# Designing a minibinder against an OmpR family response regulator

A tryptophan, set beside a histidine on one helix, is the most distinctive residue of this binding site. The target is a DNA-binding response regulator of the OmpR family from Dermacoccaceae, and the binder is a 91-residue protein with an N-terminal loop and two helices.

Target sequence: MKLLVLDRSGAVGPRLHASLENRGYEVDSTSESSIALWHSGIGNIDAVVICCDRPGLDDLAKVAELGGNPDRIPVVVLVAAADDTDVVRVLDAGADDLLCSPVSAREFDARLRAIVRRATPRAGPSLEVGTLRLEPQERRAWRDDHELELSPREFDLLEVFMRHPGRLLTREFLLDGVWDIAYLGRSNVVDQGVSHVRRKIDRPFGRDDLQTVRGAGYRLRAS

Starting binder: DDEITFESSKEEALKFYIKQYNKYLKKYKFTEKQFKKVIKFYKKFKKKAKDEEDEEDVKFQEEFIKKMRLKLKQLQEFILYYLKLIIKLLQ

Folding the sequences together gives this model.
């Protein structure tokens, strides 16, 4: 689960980061960013955590901006102190929750997971491309009636192709969609991933739907 | 049980901010390299585009380029955030 922490006053330090990362969160922090920067799909952010000593007018404005967006990302406010008026204002502005530090990691984790679970769209419609079918919420895929046994990465990669049937997808596009454009791991992860998916969706069935476009990238046939 | 808390020593915070600054700087340089590849491919592909299907692929690449510009801006904000915190602690 990926969190964006908005920290107006430098309240965020190694202890907050360590606590969140020990619970399995991937955390990025910033003092300010336009809603367009992270709302335009900058790396699948699951929730925003606004950190401050006490919620001020700038914090309430940020909550309202994030909560009013049609492509809304869950917003939690984490504060050092809040009175009842602060709590009402924050929630009325559109925040999903307000928590006061210190809070147990178990409570934070449970509250955040519940908020993200409710905000996640119910299973989007199944994707179908030719005889391939994919159910995003259940993370299951089939060729005809045969269920495909995909690793988590293989599933994510197939989903990207099935959301863009017939489209030429470059290695950089696929890297960004499944790993991260800033991924510093092995240089050939996209090529290896496509090879693994191809061996599962095409080879056992005598098909050639996941195609290499030499010098350009890859394409899943729309048929 | 762990607690979610803001408390850190000045020395721990400074070491952490420098580490994060260097991490995002490295990510920015790598993403910039990838962006140059995307731009190079886009220019070649657009020059050779022949039909309506190719023009749809051109528009698709243009949207990806917009996304990458925003990612570079975001990385710059992460870098600047930690730089400001480092400077504040050293004053």
């Amino acid at each position: 689960m990926k969190l964006l922490v908005l920290d107006r006053s430098g309240a965020v330090g190694p202890r907050l980061h360590a606590s969140l990362e020990n619970r399995g969160y991937e955390v990025d922090s910033t003092s300010e960013s336009s809603i367009a920067l992270w709302h335009s799909g900058i790396g699948n952010i699951d929730a925003v955590v606004i950190c401050c000593d006490r919620p001020g007018l700038d914090d309430l404005a940020k909550v309202a901006e994030l909560g009013g967006n049609p492509d809304r990302i869950p917003v939690v406010v984490l504060v050092a102190a809040a009175d009842d008026t602060d709590v009402v204002r924050v929630l009325d502005a559109g925040a999903d929750d307000l928590l006061c530090s210190p809070v147990s990691a178990r409570e934070f984790d449970a509250r955040l997971r519940a908020i993200v679970r409710r905000a996640t769209p119910r299973a989007g419609p199944s994707l179908e491309v030719g005889t391939l079918r994919l159910e995003p919420q259940e993370r299951r895929a089939w060729r005809d009636d045969h269920e495909l046994e995909l690793s988590p990465r293989e599933f994510d990669l197939l989903e990207v192709f099935m959301r863009h049937p017939g489209r030429l997808l470059t290695r950089e596009f696929l890297l960004d969609g499944v790993w991260d454009i800033a991924y510093l791991g092995r240089s050939n992860v996209v090529d290896q991933g496509v090879s693994h998916v191809r061996r599962k969706i095409d080879r056992p069935f005598g098909r050639d739907d996941l195609q290499t476009v030499r010098g350009a990238g890859y394409r899943l046939r729309a048929s | 049980d762990d607690e979610i808390t803001f408390e850190s020593s000045k020395e721990e915070a400074l070491k952490f901010y420098i580490k994060q600054y260097n991490k995002y700087l490295k990510k920015y340089k790598f993403t910039e390299k990838q962006f140059k590849k995307v731009i190079k491919f886009y220019k070649k592909f657009k020059k050779k585009a022949k039909d309506e299907e190719d023009e749809e692929d051109v528009k698709f690449q243009e949207e990806f380029i917009k996304k990458m510009r925003l990612k570079l801006k975001q990385l710059q904000e992460f870098i600047l955030y930690y730089l400001k915190l480092i400077i504040k602690l050293l004053q």

All structures are computed, and each effect comes from comparing predicted interfaces, with nothing measured. Every variant mutates the baseline, the best binder so far, and replaces it only if predicted to be better.

## Lys37Asn + Leu70Asn

Problem: Binder Lys37 grazes target Glu172, and Leu70 packs against target Ile42. What happens when both become asparagine?

Solution: Predicted binding is unchanged. Asn37 still grazes Glu172, while Asn70 gives up Ile42 and only brushes target Leu37 and Ser40. The leucine's packing seems dispensable.

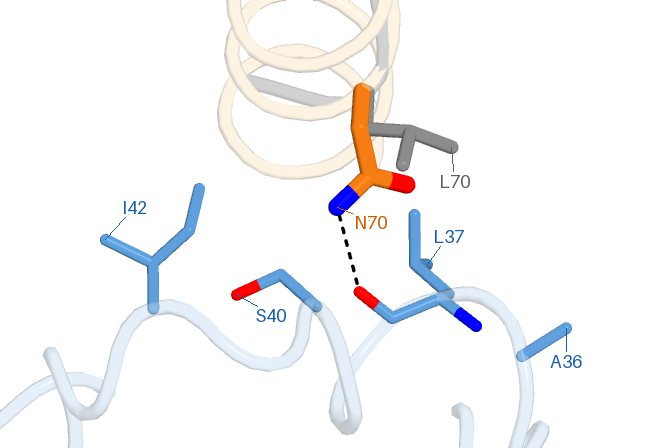
Leu70Asn near target Leu37, Ser40 and Ile42, with the old side chain gray, the new one orange and target residues blue. Dashes in these pictures mark polar contacts in a single prediction; only those that persist from model to model count as bonds in the text.

## Glu56Gln + Tyr81Arg

Problem: Binder Glu56 forms a salt bridge with target Arg167. Tyr81 hydrogen-bonds to target Asp7 and packs on it and on target residues 29–31. How do glutamine and arginine compare?

Solution: The pair is predicted to be neutral. Gln56 hydrogen-bonds to Arg167, and Arg81 forms a salt bridge with Asp7 while packing on target Ser29 and Thr30. One charge pair is lost and another gained, which may even out.

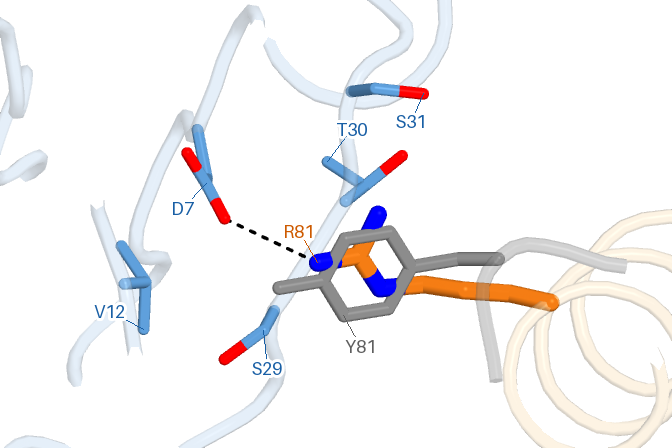
Tyr81Arg with target Asp7, Ser29, Thr30 and Ser31.

## Asp1Asn + Met68Lys

Problem: Binder Asp1 skims target Arg106, and Met68 rests on target Ile181. What follows from removing one charge and adding another?

Solution: These mutations are predicted to be harmless. Asn1 has no stable partner, and Lys68 pairs with target Asp176, perhaps compensating for the lost methionine packing.

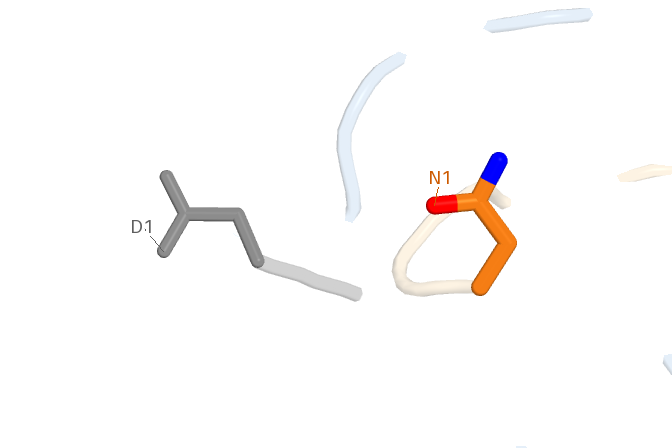
Asp1Asn, with the old binder overlaid on the new pose and no target residue near enough to draw.

## Phe6Lys + Leu70Arg

Problem: Binder Phe6, in the loop, sits among target Ala11, Leu16, Cys51, Leu78, Val79, Ala80 and Ser101. Leu70 touches target Ile42. What do two positive side chains do here?

Solution: The variant is expected to be a stronger binder and becomes the baseline. Lys6 leaves the pocket to lie against target Arg15, Arg70 keeps the Ile42 contact, and binder Glu12 gains a salt bridge with Arg15. The contacts do not readily explain a gain after so much lost packing, and neither mutation can be credited alone.

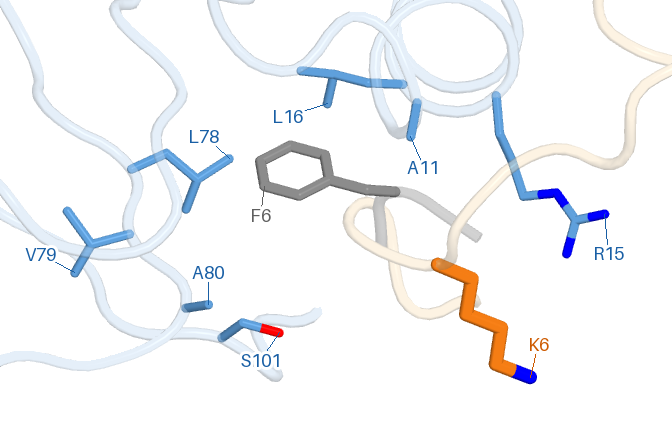
Phe6Lys with target Ala11, Arg15, Leu16, Leu78, Val79, Ala80 and Ser101.

## Ser8Met

Problem: Binder Ser8 touches target Pro14 and hydrogen-bonds to the backbone of target Ala11 and Arg15. How does a longer, nonpolar residue fare?

Solution: Methionine is predicted to be neutral. It packs on Pro14 and Arg15 but loses the hydrogen bonds, apparently an even trade.

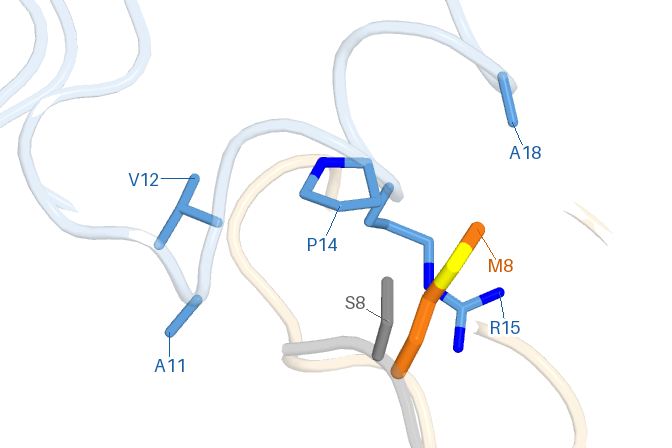
Ser8Met beside target Ala11, Pro14 and Arg15.

## Glu3Gln + Phe16Ile

Problem: Binder Glu3 hydrogen-bonds to target Ser101 and packs on target Pro102, while Phe16 covers target Pro14 and His17. What is the effect of losing the charge and the ring?

Solution: Predicted binding stays about the same. Gln3 makes only glancing contacts, but Ile16 keeps both partners and adds target Ala18. This patch does not appear to require an aromatic ring.

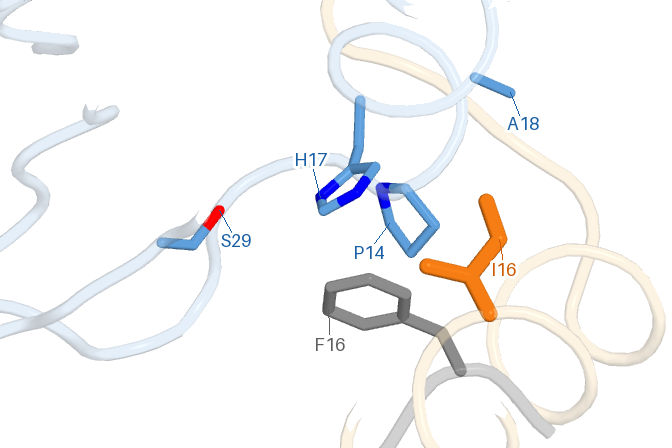
Phe16Ile with target Pro14, His17 and Ala18.

## Phe78Tyr

Problem: Binder Phe78, in the second helix, lies against target Asp28, Ile35 and His39. What does an added hydroxyl do?

Solution: The mutation is predicted to be neutral. Tyr78 keeps all three contacts and hydrogen-bonds to His39. That bond may merely repay the cost of taking the hydroxyl out of water.

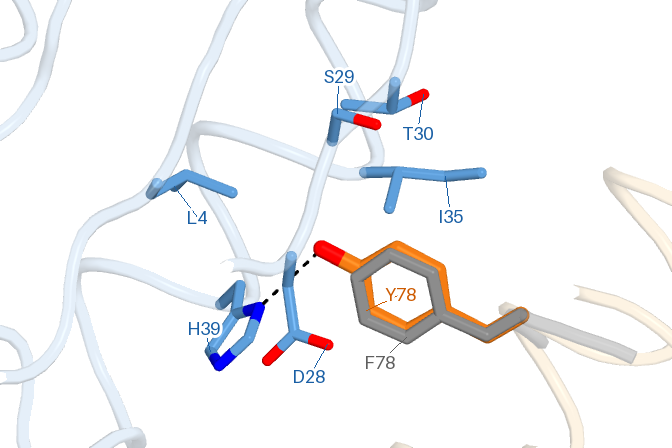
Phe78Tyr among target Asp28, Ile35 and His39.

## Lys27Arg + Gln74Leu

Problem: Binder Lys27 packs on target Ile181. Gln74 hydrogen-bonds to target His39 and packs on it and target Ile42. How does the interface respond to arginine and leucine?

Solution: The modelled interaction gets stronger, and both mutations join the baseline. Arg27 forms salt bridges with target Glu26 and Asp28, while Leu74 packs on target Trp38, His39 and Ile42. Binder Lys6 also gains bonds to target Asp7 and Ser9. Arginine plausibly suits the acidic strand and leucine the largely nonpolar helix face, but their contributions cannot be separated.

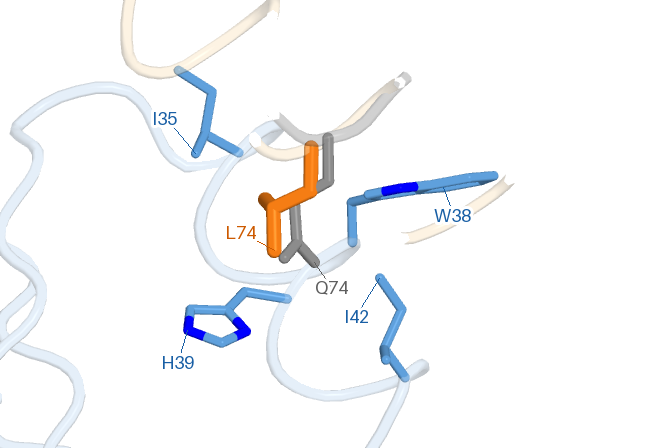
Gln74Leu against target Trp38, His39 and Ile42.

## Lys6Tyr + Gln34Tyr

Problem: Binder Lys6 has a salt bridge to target Asp7 and a hydrogen bond to target Ser9. Gln34 just reaches target Glu172 and Leu175. What happens with tyrosine at both positions?

Solution: Predicted binding is sharply reduced, so the baseline stays. Tyr6 trades both bonds for one to the backbone of target Cys52, and Tyr34 packs on Glu172 and Leu175. Binder Asp57 and Lys71 lose their packing on target Leu168 and Ile181, respectively. Lost polar bonds or crowding could be responsible, and either mutation may be at fault.

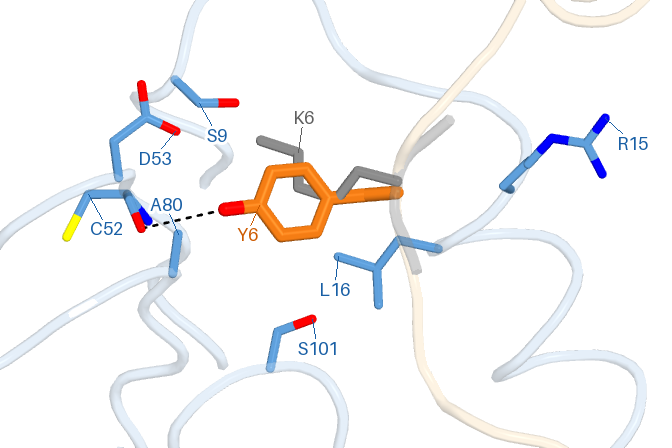
Lys6Tyr near target Ser9, Cys52 and Asp53.

## Phe60Pro

Problem: Binder Phe60, in the second helix, packs on target His164, Arg167, Leu169 and Phe173. What does proline do in its place?

Solution: Proline is predicted to be strongly deleterious and is dropped. The binder can no longer be placed reliably on the target. Proline lacks the amide hydrogen needed for helical hydrogen bonding, so it probably distorts the helix as well as removing packing.

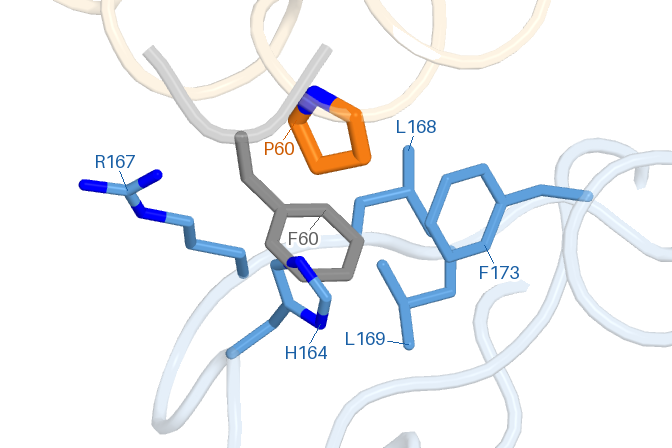
Phe60Pro with target His164, Arg167, Leu169 and Phe173.

## Phe16Gln + Tyr82Leu

Problem: Binder Phe16 contacts target Val12, Pro14 and His17, and Tyr82 hydrogen-bonds to the backbone of target Ser29. How does the design fare without these rings?

Solution: Predicted binding is unchanged, although the pose shifts. Both new residues make only faint contact. Binder Gln20 takes over the bond to Ser29, and binder Lys23 pairs with target Glu26, so rearrangement may cover the losses.

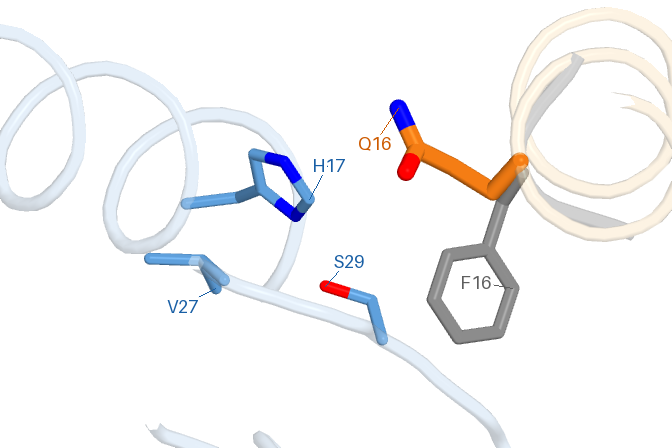
Phe16Gln near target His17, Val27 and Ser29, with the old binder overlaid on the new pose.

## Ile4Val + Gln20Asn

Problem: Binder Ile4 packs on target Leu16, Val103, Ala105 and Phe108, with a backbone hydrogen bond to Val103. Gln20 brushes target His17. What if each loses a carbon?

Solution: The shortening is predicted to be harmless. Val4 preserves all of those contacts and Asn20 still brushes His17, suggesting that the nonpolar patch accepts either branched residue.

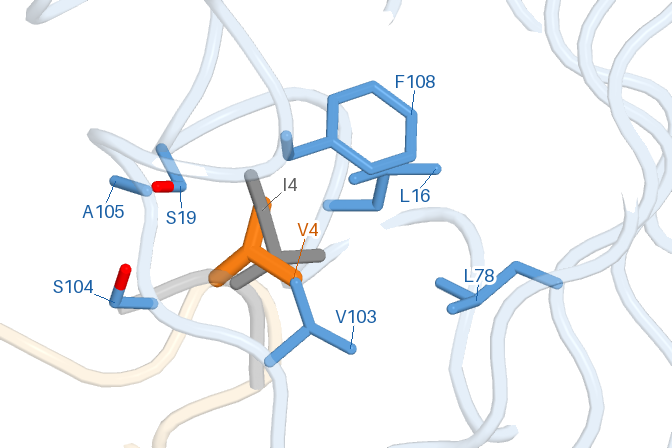
Ile4Val with target Leu16, Val103, Ala105 and Phe108.

## Ser8Met on the current baseline

Problem: Binder Ser8 now only packs on target Pro14. How does methionine fare in this setting?

Solution: Again, predicted binding is unchanged. Met8 adds contact with target Arg15, but binder Lys6 loses its salt bridge to target Asp7. The loop seems to exchange contacts without net gain.

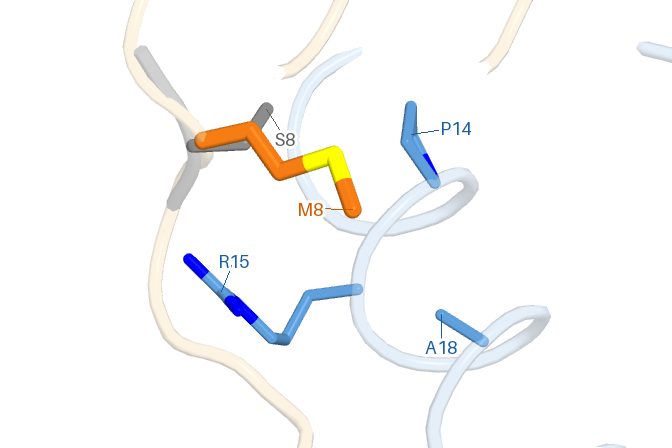
Ser8Met beside target Pro14, Arg15 and Ala18.

## Lys67His

Problem: Binder Lys67, in the second helix, forms a salt bridge with target Asp176. How does histidine compare?

Solution: Histidine is predicted to be beneficial and enters the baseline. His67 hydrogen-bonds to Asp176, while binder Thr5 loses a backbone bond to target Leu16. The gain belongs to this single mutation, though the contacts do not explain it. Possibly the less flexible side chain costs less to hold in place.

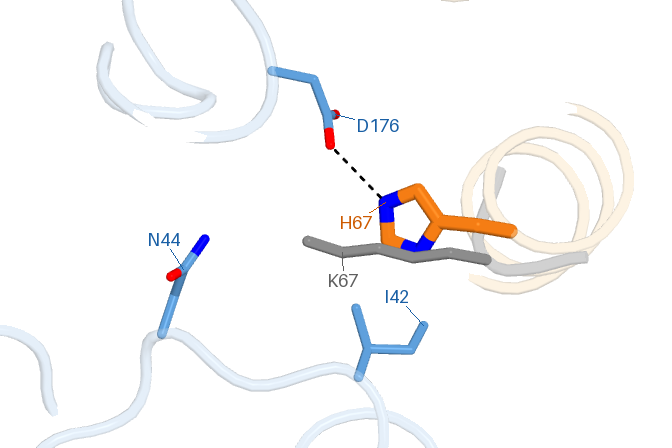
Lys67His with target Ile42, Asn44 and Asp176.

## Asp1Trp + Tyr24Arg

Problem: Binder Asp1 has no lasting target contact, and Tyr24 both packs on and hydrogen-bonds to target Asp28. What do tryptophan and arginine bring?

Solution: This variant is expected to be a weaker binder and is set aside. Trp1 packs on target Ser19, Leu20, Arg23, Ala105 and Phe108, and Arg24 forms a salt bridge with Asp28. However, binder Ile4 loses Ala105, and binder Glu7 and Lys23 lose hydrogen bonds. Tryptophan may displace the loop, or the tyrosine's packing may be missed.

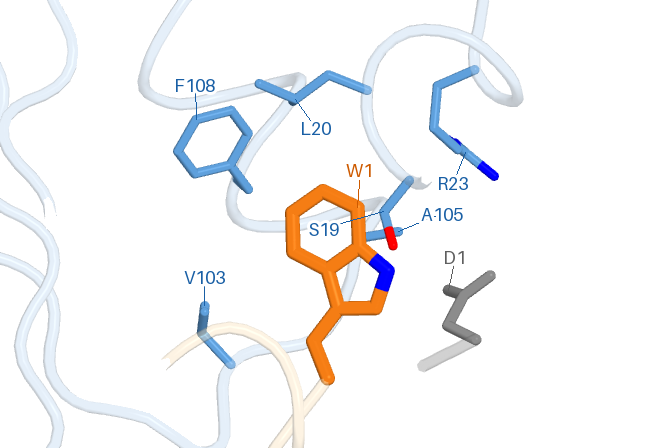
Asp1Trp near target Ser19, Leu20, Arg23, Ala105 and Phe108, with the old binder overlaid on the new pose.

## Asp2Glu

Problem: Binder Asp2 makes a backbone-to-backbone hydrogen bond with target Ala105. What does a longer acid change?

Solution: Glutamate is predicted to be neutral. It keeps that bond and adds one to target Ser19, which is probably worth little so near the flexible terminus.

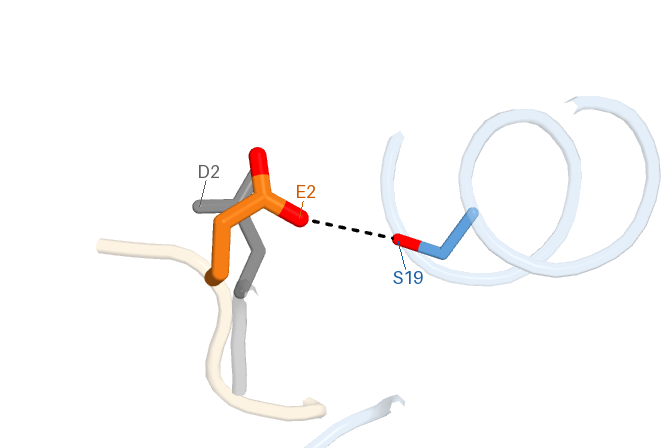
Asp2Glu beside target Ser19.

## Ser8Met + Gln20Asn

Problem: Binder Ser8 rests on target Pro14, and Gln20 grazes target His17. What do methionine and asparagine do together?

Solution: The combination leaves predicted binding unchanged. Met8 reaches target Arg15, and Asn20 still grazes His17. Binder Glu7 and Glu12 lose their bonds to Arg15 while binder Ile4 gains contacts, possibly another even exchange.

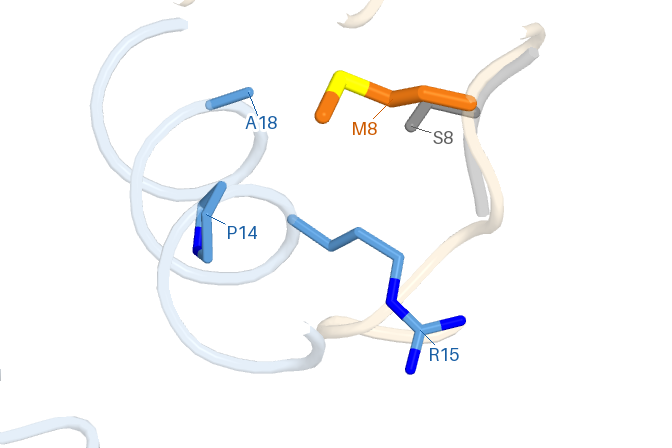
Ser8Met near target Pro14, Arg15 and Ala18, with the old binder overlaid on the new pose.

## Glu7Asp + Phe60Leu

Problem: Binder Glu7 hydrogen-bonds through its backbone to target Arg15, and Phe60 packs on target His164, Arg167, Leu169 and Phe173. How do smaller side chains fare?

Solution: They are predicted to be harmless. Asp7 in the binder keeps the backbone bond, Leu60 retains Arg167 and Phe173, and binder Glu53 gains a salt bridge with Arg167. Leucine suits helices, which suggests that proline's harm came mainly from its backbone.

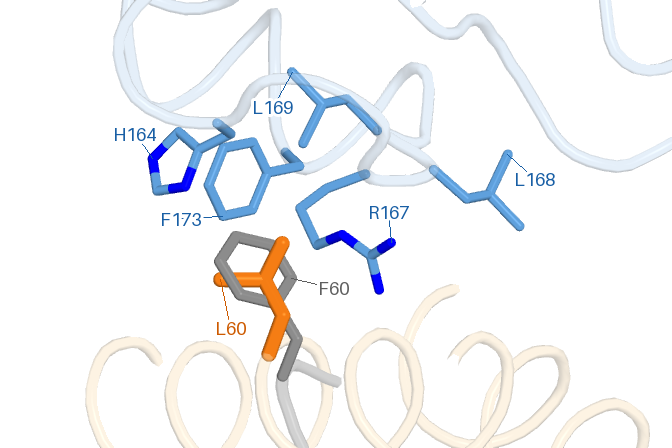
Glu7Asp's partner mutation, Phe60Leu, with target His164, Arg167, Leu169 and Phe173.

## The final design

The best design carries Phe6Lys + Lys27Arg + Lys67His + Leu70Arg + Gln74Leu. It is expected to be a much stronger binder than the start, and its interface is modelled with confidence.

Final binder: DDEITKESSKEEALKFYIKQYNKYLKRYKFTEKQFKKVIKFYKKFKKKAKDEEDEEDVKFQEEFIKHMRRKLKLLQEFILYYLKLIIKLLQ

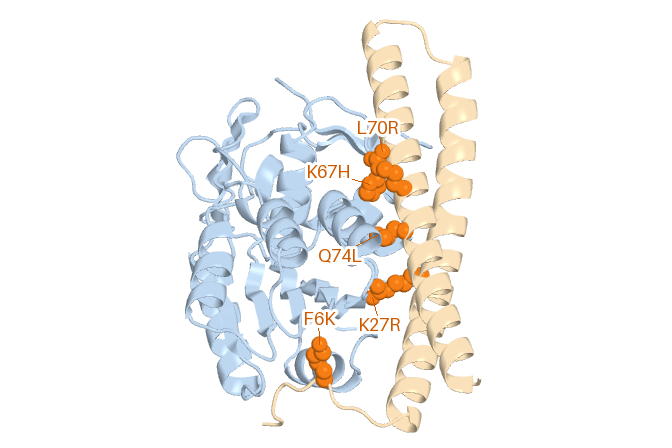
The whole final complex, with the target pale blue, the binder pale orange and the mutated side chains as orange spheres.

## What this target wants from a binder

The predictions favor nonpolar side chains on several patches. Binder Leu74 and Phe78 cover the target helix bearing Ile35, Trp38, His39 and Ile42. Binder Phe60 and Phe64 meet target Phe173, and binder Phe41 and Phe45 meet target Leu168. Position 60 also accepts leucine, position 78 tyrosine, and position 4, beside target Phe108, either isoleucine or valine.

Around these patches, the favored design uses complementary polar groups. Binder Arg27, Lys23 and Tyr24 engage the acidic strand carrying target Glu26 and Asp28. Binder Glu53, Glu56 and Asp57 face target Arg167 and Arg219. At target Asp176, binder Lys71 supplies a salt bridge, while position 67 prefers histidine to lysine, the only gain traced to a single mutation. Binder Lys6 and Arg70 are favored as a pair, though neither holds a clear contact in the final model.

The predictions argue against proline at position 60 and against the combinations Lys6Tyr + Gln34Tyr and Asp1Trp + Tyr24Arg. Extra contacts alone, as at positions 2, 8 and 78, bring no predicted gain.